# Edits to an antibody Fv directed at protein ninG

Target, protein ninG: MSRKPSRKNLIKKLDNTFSQWIRLRYNKNEIAECVTCGKKDHWKKLQAGHFVGRKHYSTRWDQINVQVQCMGCNVFRYGEQYKFGLFINRTYGDGTTDELFKKSREIVKYMDEEIKDMINYYSELVEELK

Starting Fv: VH: EVQLVESGGGLVQPGGSLRLSCSASGFFLKFFDMHWVRQVPGKGLVWISFTDKDGKNIAYADSVRGRFIISRDNAKNTLYLEMNNLRGEDTAVYYCARGHSYLKDWGQGTLVTVSS VL: DIQLTQSPDSLAVSLGERATINCKSSQSLFNEHTNKNMLNWYQQRPGQPPRLLIHWATTRYSGVPDRFSGSGFGTDFTLTITSLQAEDVAIYYCQQGLETPLTFGQGTKLEIK

The site was a largely helical, acidic surface near the target's C-terminus. Heavy CDR-H1 lay against the stretch from target M111 to Y121, heavy CDR-H3 met E124, and light CDR-L1 and CDR-L2 covered E127 to K130. All structures and binding effects reported here were computed, and none came from a laboratory test.

Binder residues are marked heavy or light, and unmarked residues belong to the target. Numbering is sequential along each chain. Each candidate was built on and compared with the parent sequence, the best design up to that point.

## Light M38H

Light M38, in CDR-L1, only grazed E128. After light M38H, the binder was predicted to bind far more loosely, and the edit was dropped. The candidate had no reliable bound structure, and the methionine's marginal contact did not explain so large a loss.

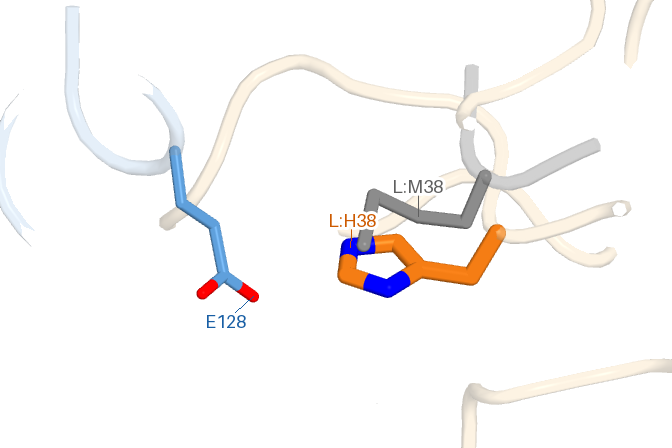
Light M38H beside target E128, with the old side chain gray, the new one orange and target residues blue. Dashes in these pictures mark polar contacts in a single prediction; a bond that most other predictions lack is treated as absent in the text.

## Heavy H100Y and light K36Y

Heavy H100, in CDR-H3, brushed E128, while light K36, in CDR-L1, rested against E128 and hydrogen-bonded to the K130 backbone. Relative to the parent sequence, tyrosines at both positions made the predicted interaction much weaker, and neither was kept. No dependable binding arrangement emerged. Removing a positive charge from this acidic patch may have contributed, but the edits were not separated.

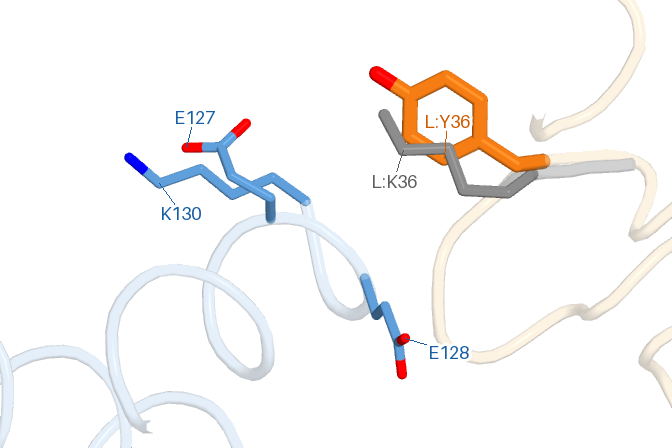
Light K36Y with target E127, E128 and K130.

## Heavy F32Y and heavy K104E

Heavy F32, in CDR-H1, lay against D117, N120 and Y121, and heavy K104, in CDR-H3, formed a salt bridge with E124. Of the parent sequence and this candidate, the better predicted binder by far was the parent, which was retained. The candidate could not be placed reliably. Glutamate probably repelled E124, although the added tyrosine hydroxyl may also have interfered.

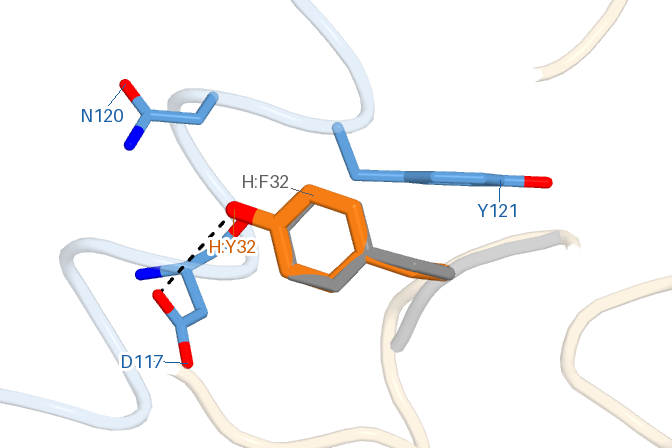
Heavy F32Y with target D117, N120 and Y121.

## Light T34S

Light T34, in CDR-L1, sat against E128 and L129. Predicted affinity after light T34S stood above that of the parent sequence, and the edit was carried forward. Serine touched the same residues, so the contacts did not explain the gain. Losing the methyl group may have let the loop settle more comfortably.

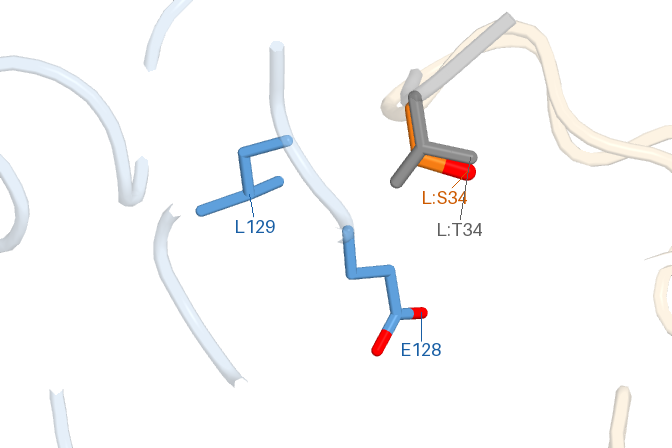
Light T34S with target E128 and L129.

## Heavy F31Y

Heavy F31, in CDR-H1, covered E114, D117 and M118. The prediction classed heavy F31Y as roughly affinity-neutral, and it was not adopted. Tyrosine preserved the packing and hydrogen-bonded to E114, but the salt bridge from heavy K30 to E114 disappeared. One polar interaction may simply have replaced another.

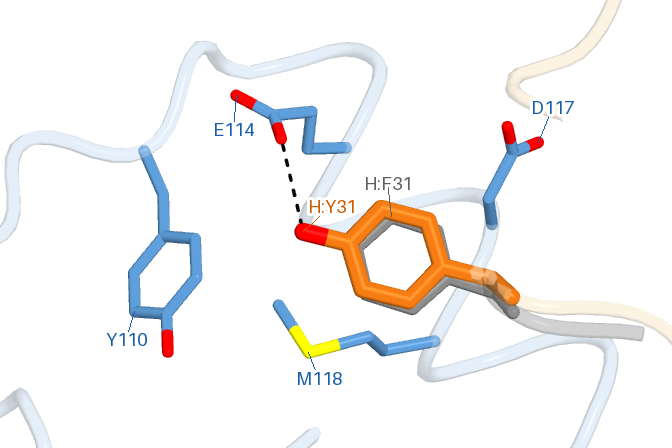
Heavy F31Y with target Y110, E114, D117 and M118.

## Heavy F32V

In the parent sequence, the heavy F32 ring now contacted D117 and Y121. Heavy F32V was predicted to weaken binding greatly and was discarded. No credible complex was obtained. The short, branched valine probably could not span the helix surface that the ring had covered.

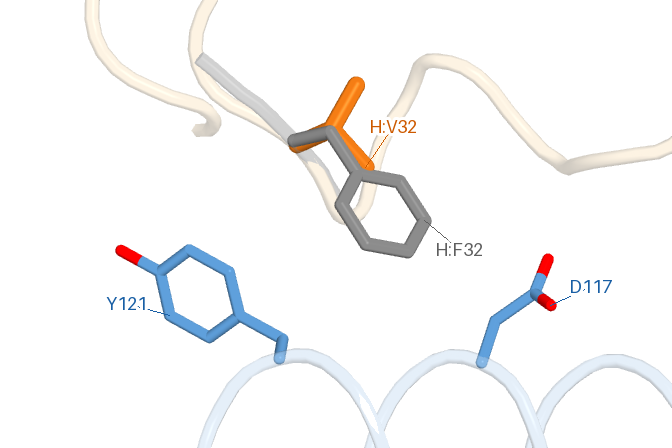
Heavy F32V with target D117 and Y121.

## Heavy F31P and heavy F32S

These neighbouring rings together covered E114, D117, M118 and Y121. After their replacement by proline and serine, the binder was expected to bind far more loosely, so both rings stayed. The candidate's position on the target was uncertain. Lost aromatic packing was a likely cause, and proline may also have distorted CDR-H1.

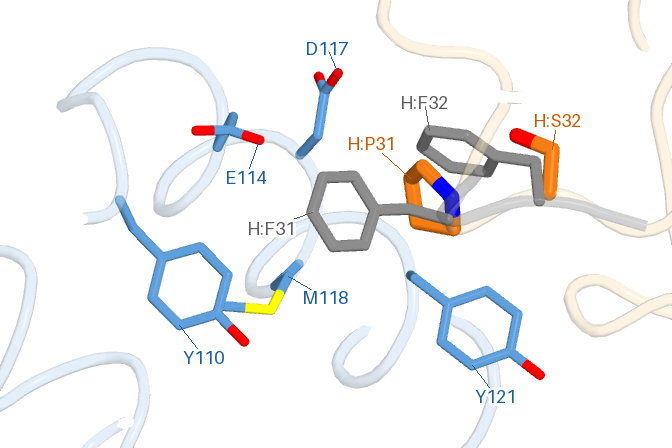
Heavy F31P and heavy F32S laid onto the parent's pose, with target Y110, E114, D117, M118 and Y121.

## Heavy Y102F and light L102W

Heavy Y102, in CDR-H3, leaned on E124 and hydrogen-bonded to it, whereas light L102, in CDR-L3, had no persistent target contact. Relative to the parent sequence, the two edits made the modelled interaction much stronger, and both were carried forward.

Heavy F102 still leaned on E124 without the hydrogen bond, and light W102 made no steady contact with the target. Elsewhere, heavy H100 gained packing against L125, and light K36 gained a hydrogen bond to the E128 backbone. The pair may have reshaped the surrounding loops, but neither edit could be credited alone.

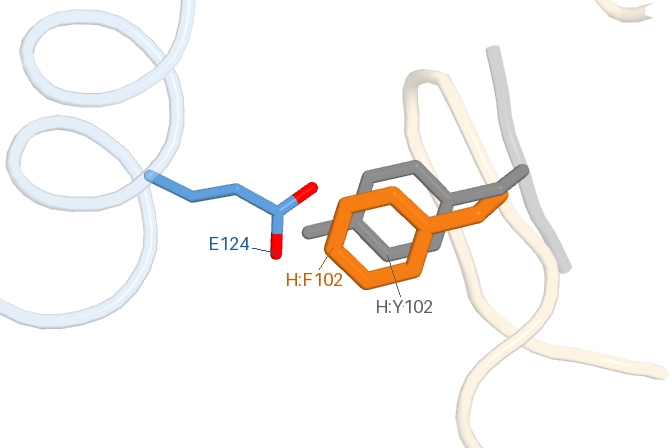
Heavy Y102F with target E124.

## Heavy F31V

Heavy F31 still lay across E114, D117 and M118. Between the parent sequence and the valine candidate, the parent was much the better predicted binder and was kept. Valine touched D117, M118 and Y121 but no longer reached E114, and heavy F32 lost its contact with N120. Since tyrosine had been tolerated, an aromatic ring here appeared to help seat the loop.

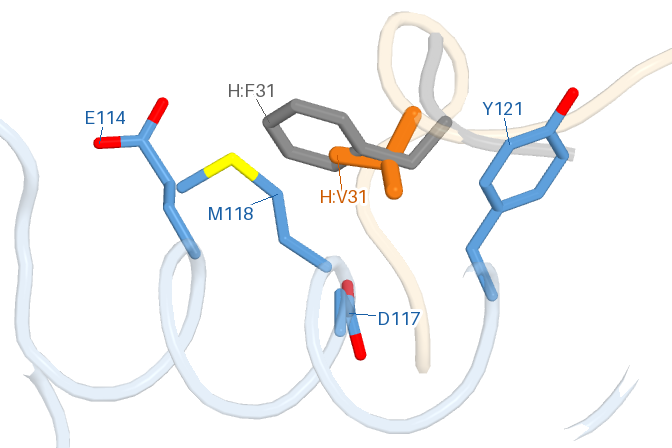
Heavy F31V with target E114, D117, M118 and Y121.

## Light T59K

Light T59, in CDR-L2, had no lasting contact with the target. Computed affinity after light T59K stood about level with that of the parent sequence, which was retained. The lysine formed a salt bridge with E127, but the cost of desolvating the charges and ordering a flexible side chain may have cancelled the benefit.

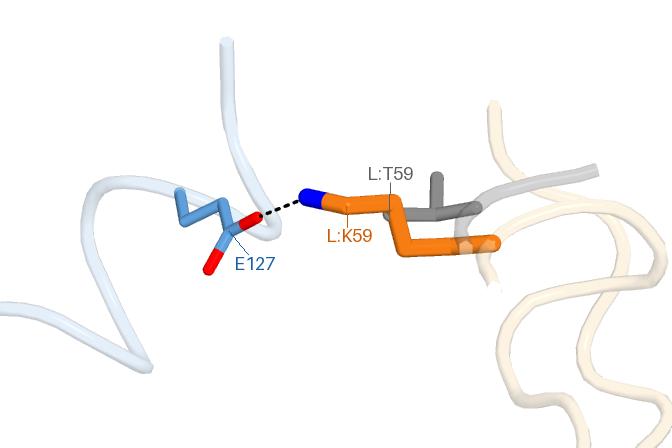
Light T59K with target E127.

## Heavy K53L

Heavy K53, in CDR-H2, rested on Y121. Heavy K53L was classed as approximately neutral for predicted affinity and was not kept. Leucine also rested on Y121, suggesting that this contact relied on aliphatic carbons more than on charge. Heavy D33 gained a hydrogen bond to Y121, while heavy F32 lost its packing against N120.

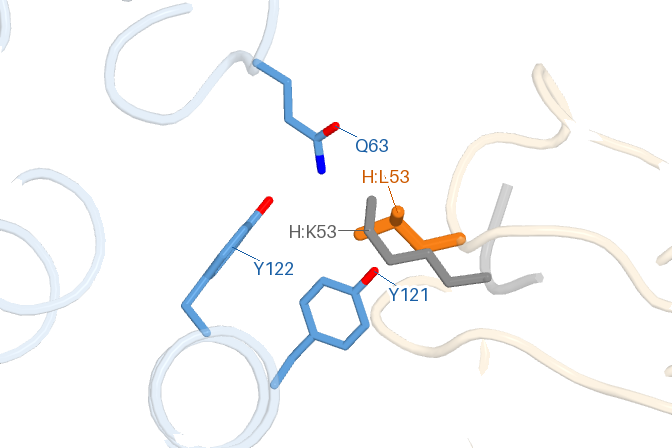
Heavy K53L with target Q63, Y121 and Y122.

## Heavy K53F and light S34D

Heavy K53 contacted Y121, and light S34 contacted E128 and L129. Together, the edits were predicted to weaken binding severely, and both were dropped. No trustworthy bound structure resulted. Aspartate may have been repelled by E128, or phenylalanine may have crowded Y121, and this candidate could not distinguish the two.

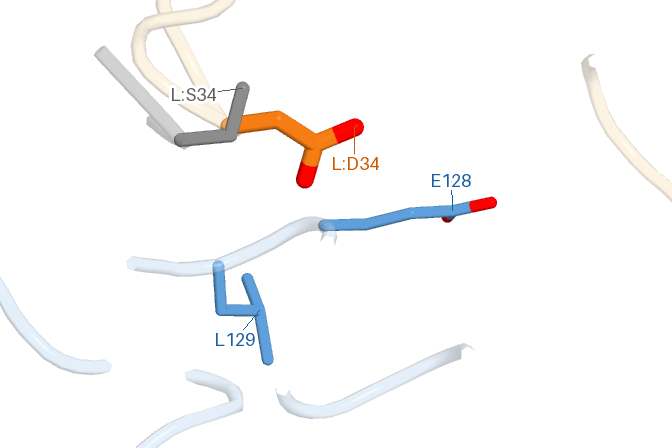
Light S34D with target E128 and L129.

## Light K36R

Light K36 lay along E128 and hydrogen-bonded to the backbone of E127, E128 and K130, at the end of the target helix. After light K36R, the binder was predicted to bind more loosely, and lysine was retained. Arginine made the same contacts, leaving the loss unexplained. Lysine's compact ammonium group may have fitted the clustered carbonyls better than a broad guanidinium.

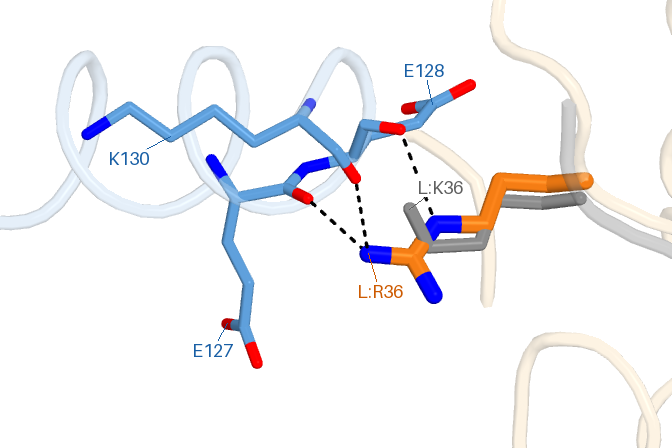
Light K36R with target E127, E128 and K130.

## Heavy S101T

Heavy S101, in CDR-H3, made only glancing contact with E124 and E128. Relative to the parent sequence, heavy S101T made the predicted interaction neither clearly stronger nor weaker, and it was not adopted. Threonine remained just as peripheral, and new packing between light M38 and E128 brought no evident advantage.

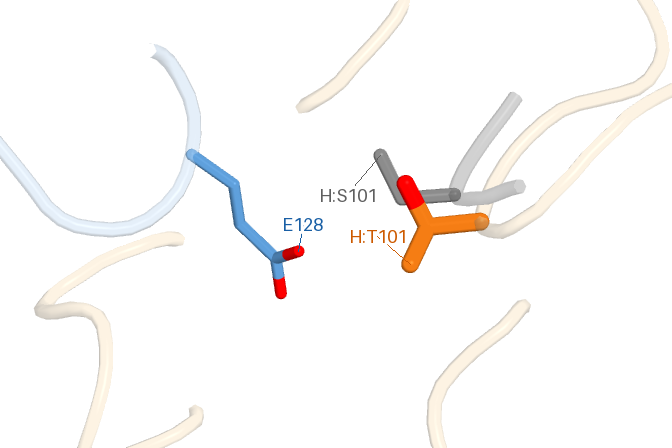
Heavy S101T with target E128.

## Light S34A

Light S34 sat against E128 and L129. Of the parent sequence and the alanine candidate, neither was clearly the better predicted binder, so serine stayed. Alanine kept the E128 contact but not that with L129. Alongside the earlier gain over threonine, this suggested that small size mattered more than the hydroxyl.

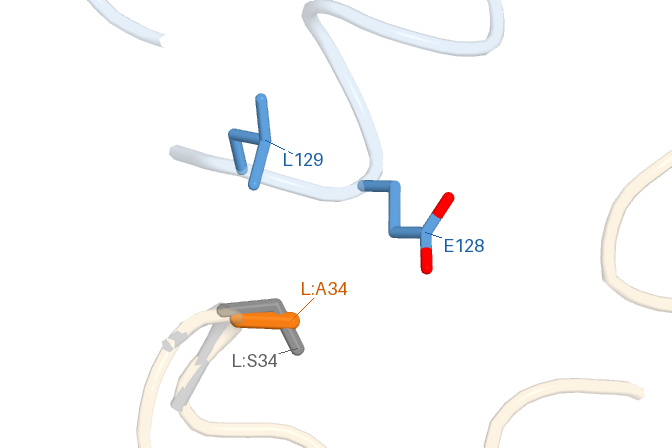
Light S34A with target E128 and L129.

## Heavy F32S and heavy R98Y

Heavy F32 covered D117, N120 and Y121, while heavy R98, at the base of CDR-H3, skimmed N120. The prediction classed the pair of edits as strongly affinity-reducing, and both were discarded. Neither new residue held a contact with the target, although heavy K30 gained packing against E114. Loss of the ring was a plausible cause, as with heavy F32V, but heavy R98Y could also have contributed.

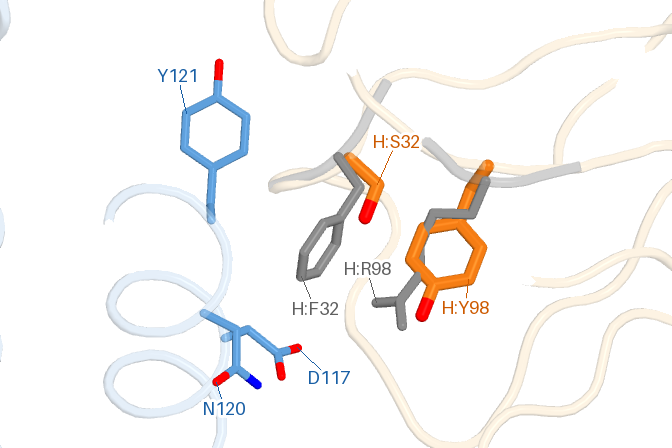
Heavy F32S and heavy R98Y with target D117, N120 and Y121.

## Light N35K and light G97S

Neither light N35, in CDR-L1, nor light G97, in CDR-L3, consistently touched the target. The two edits were predicted to strengthen binding and were carried forward. Light K35 just reached N29, light S97 had no steady target contact, and light S34 lost its packing against L129. These contacts did not account for the gain. Extra positive charge near an acidic surface or altered loop shape may have helped, but neither edit was tested alone.

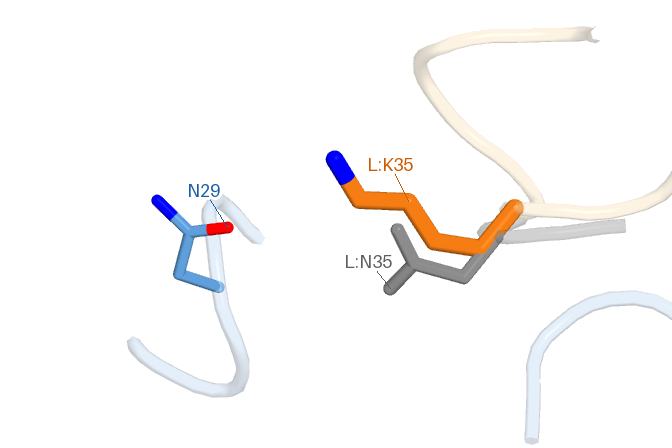
Light N35K with target N29.

## The resulting design

The best design overall was: VH: EVQLVESGGGLVQPGGSLRLSCSASGFFLKFFDMHWVRQVPGKGLVWISFTDKDGKNIAYADSVRGRFIISRDNAKNTLYLEMNNLRGEDTAVYYCARGHSFLKDWGQGTLVTVSS VL: DIQLTQSPDSLAVSLGERATINCKSSQSLFNEHSKKNMLNWYQQRPGQPPRLLIHWATTRYSGVPDRFSGSGFGTDFTLTITSLQAEDVAIYYCQQSLETPWTFGQGTKLEIK

It carried heavy Y102F and the light-chain edits T34S, N35K, G97S and L102W. It was predicted to bind far better than the starting Fv, and its interface was modelled with confidence.

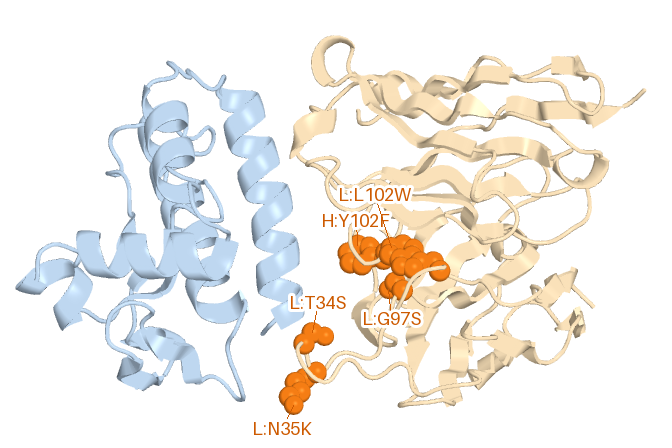
The whole final complex, with the target pale blue, the binder pale orange and side chains that differ from the start as orange spheres.

## What the target wanted from a binder

The predictions favored aromatic rings along the target helix from E114 to Y121: phenylalanine or tyrosine at heavy 31, and phenylalanine at heavy 32. Heavy 53 accepted lysine or leucine against Y121. Heavy F28, heavy K30, light H33 and light W56 also formed part of the final interface, but were never varied.

At the acidic end of the helix, the predictions favored lysine over arginine at light 36 and a small, neutral residue at light 34. E124 was met by heavy K104 and heavy F102. The largest predicted gain came from phenylalanine at heavy 102 together with tryptophan at light 102, and lysine at light 35 with serine at light 97 was likewise supported only as a pair.

The predictions argued against shrinking the rings at heavy 31 and 32, and against histidine at light 38. Less certainly, because the evidence came from paired edits, they disfavored acidic residues at heavy 104 and light 34, where these would face target glutamates. An added hydrogen bond or salt bridge was not in itself enough to improve predicted binding.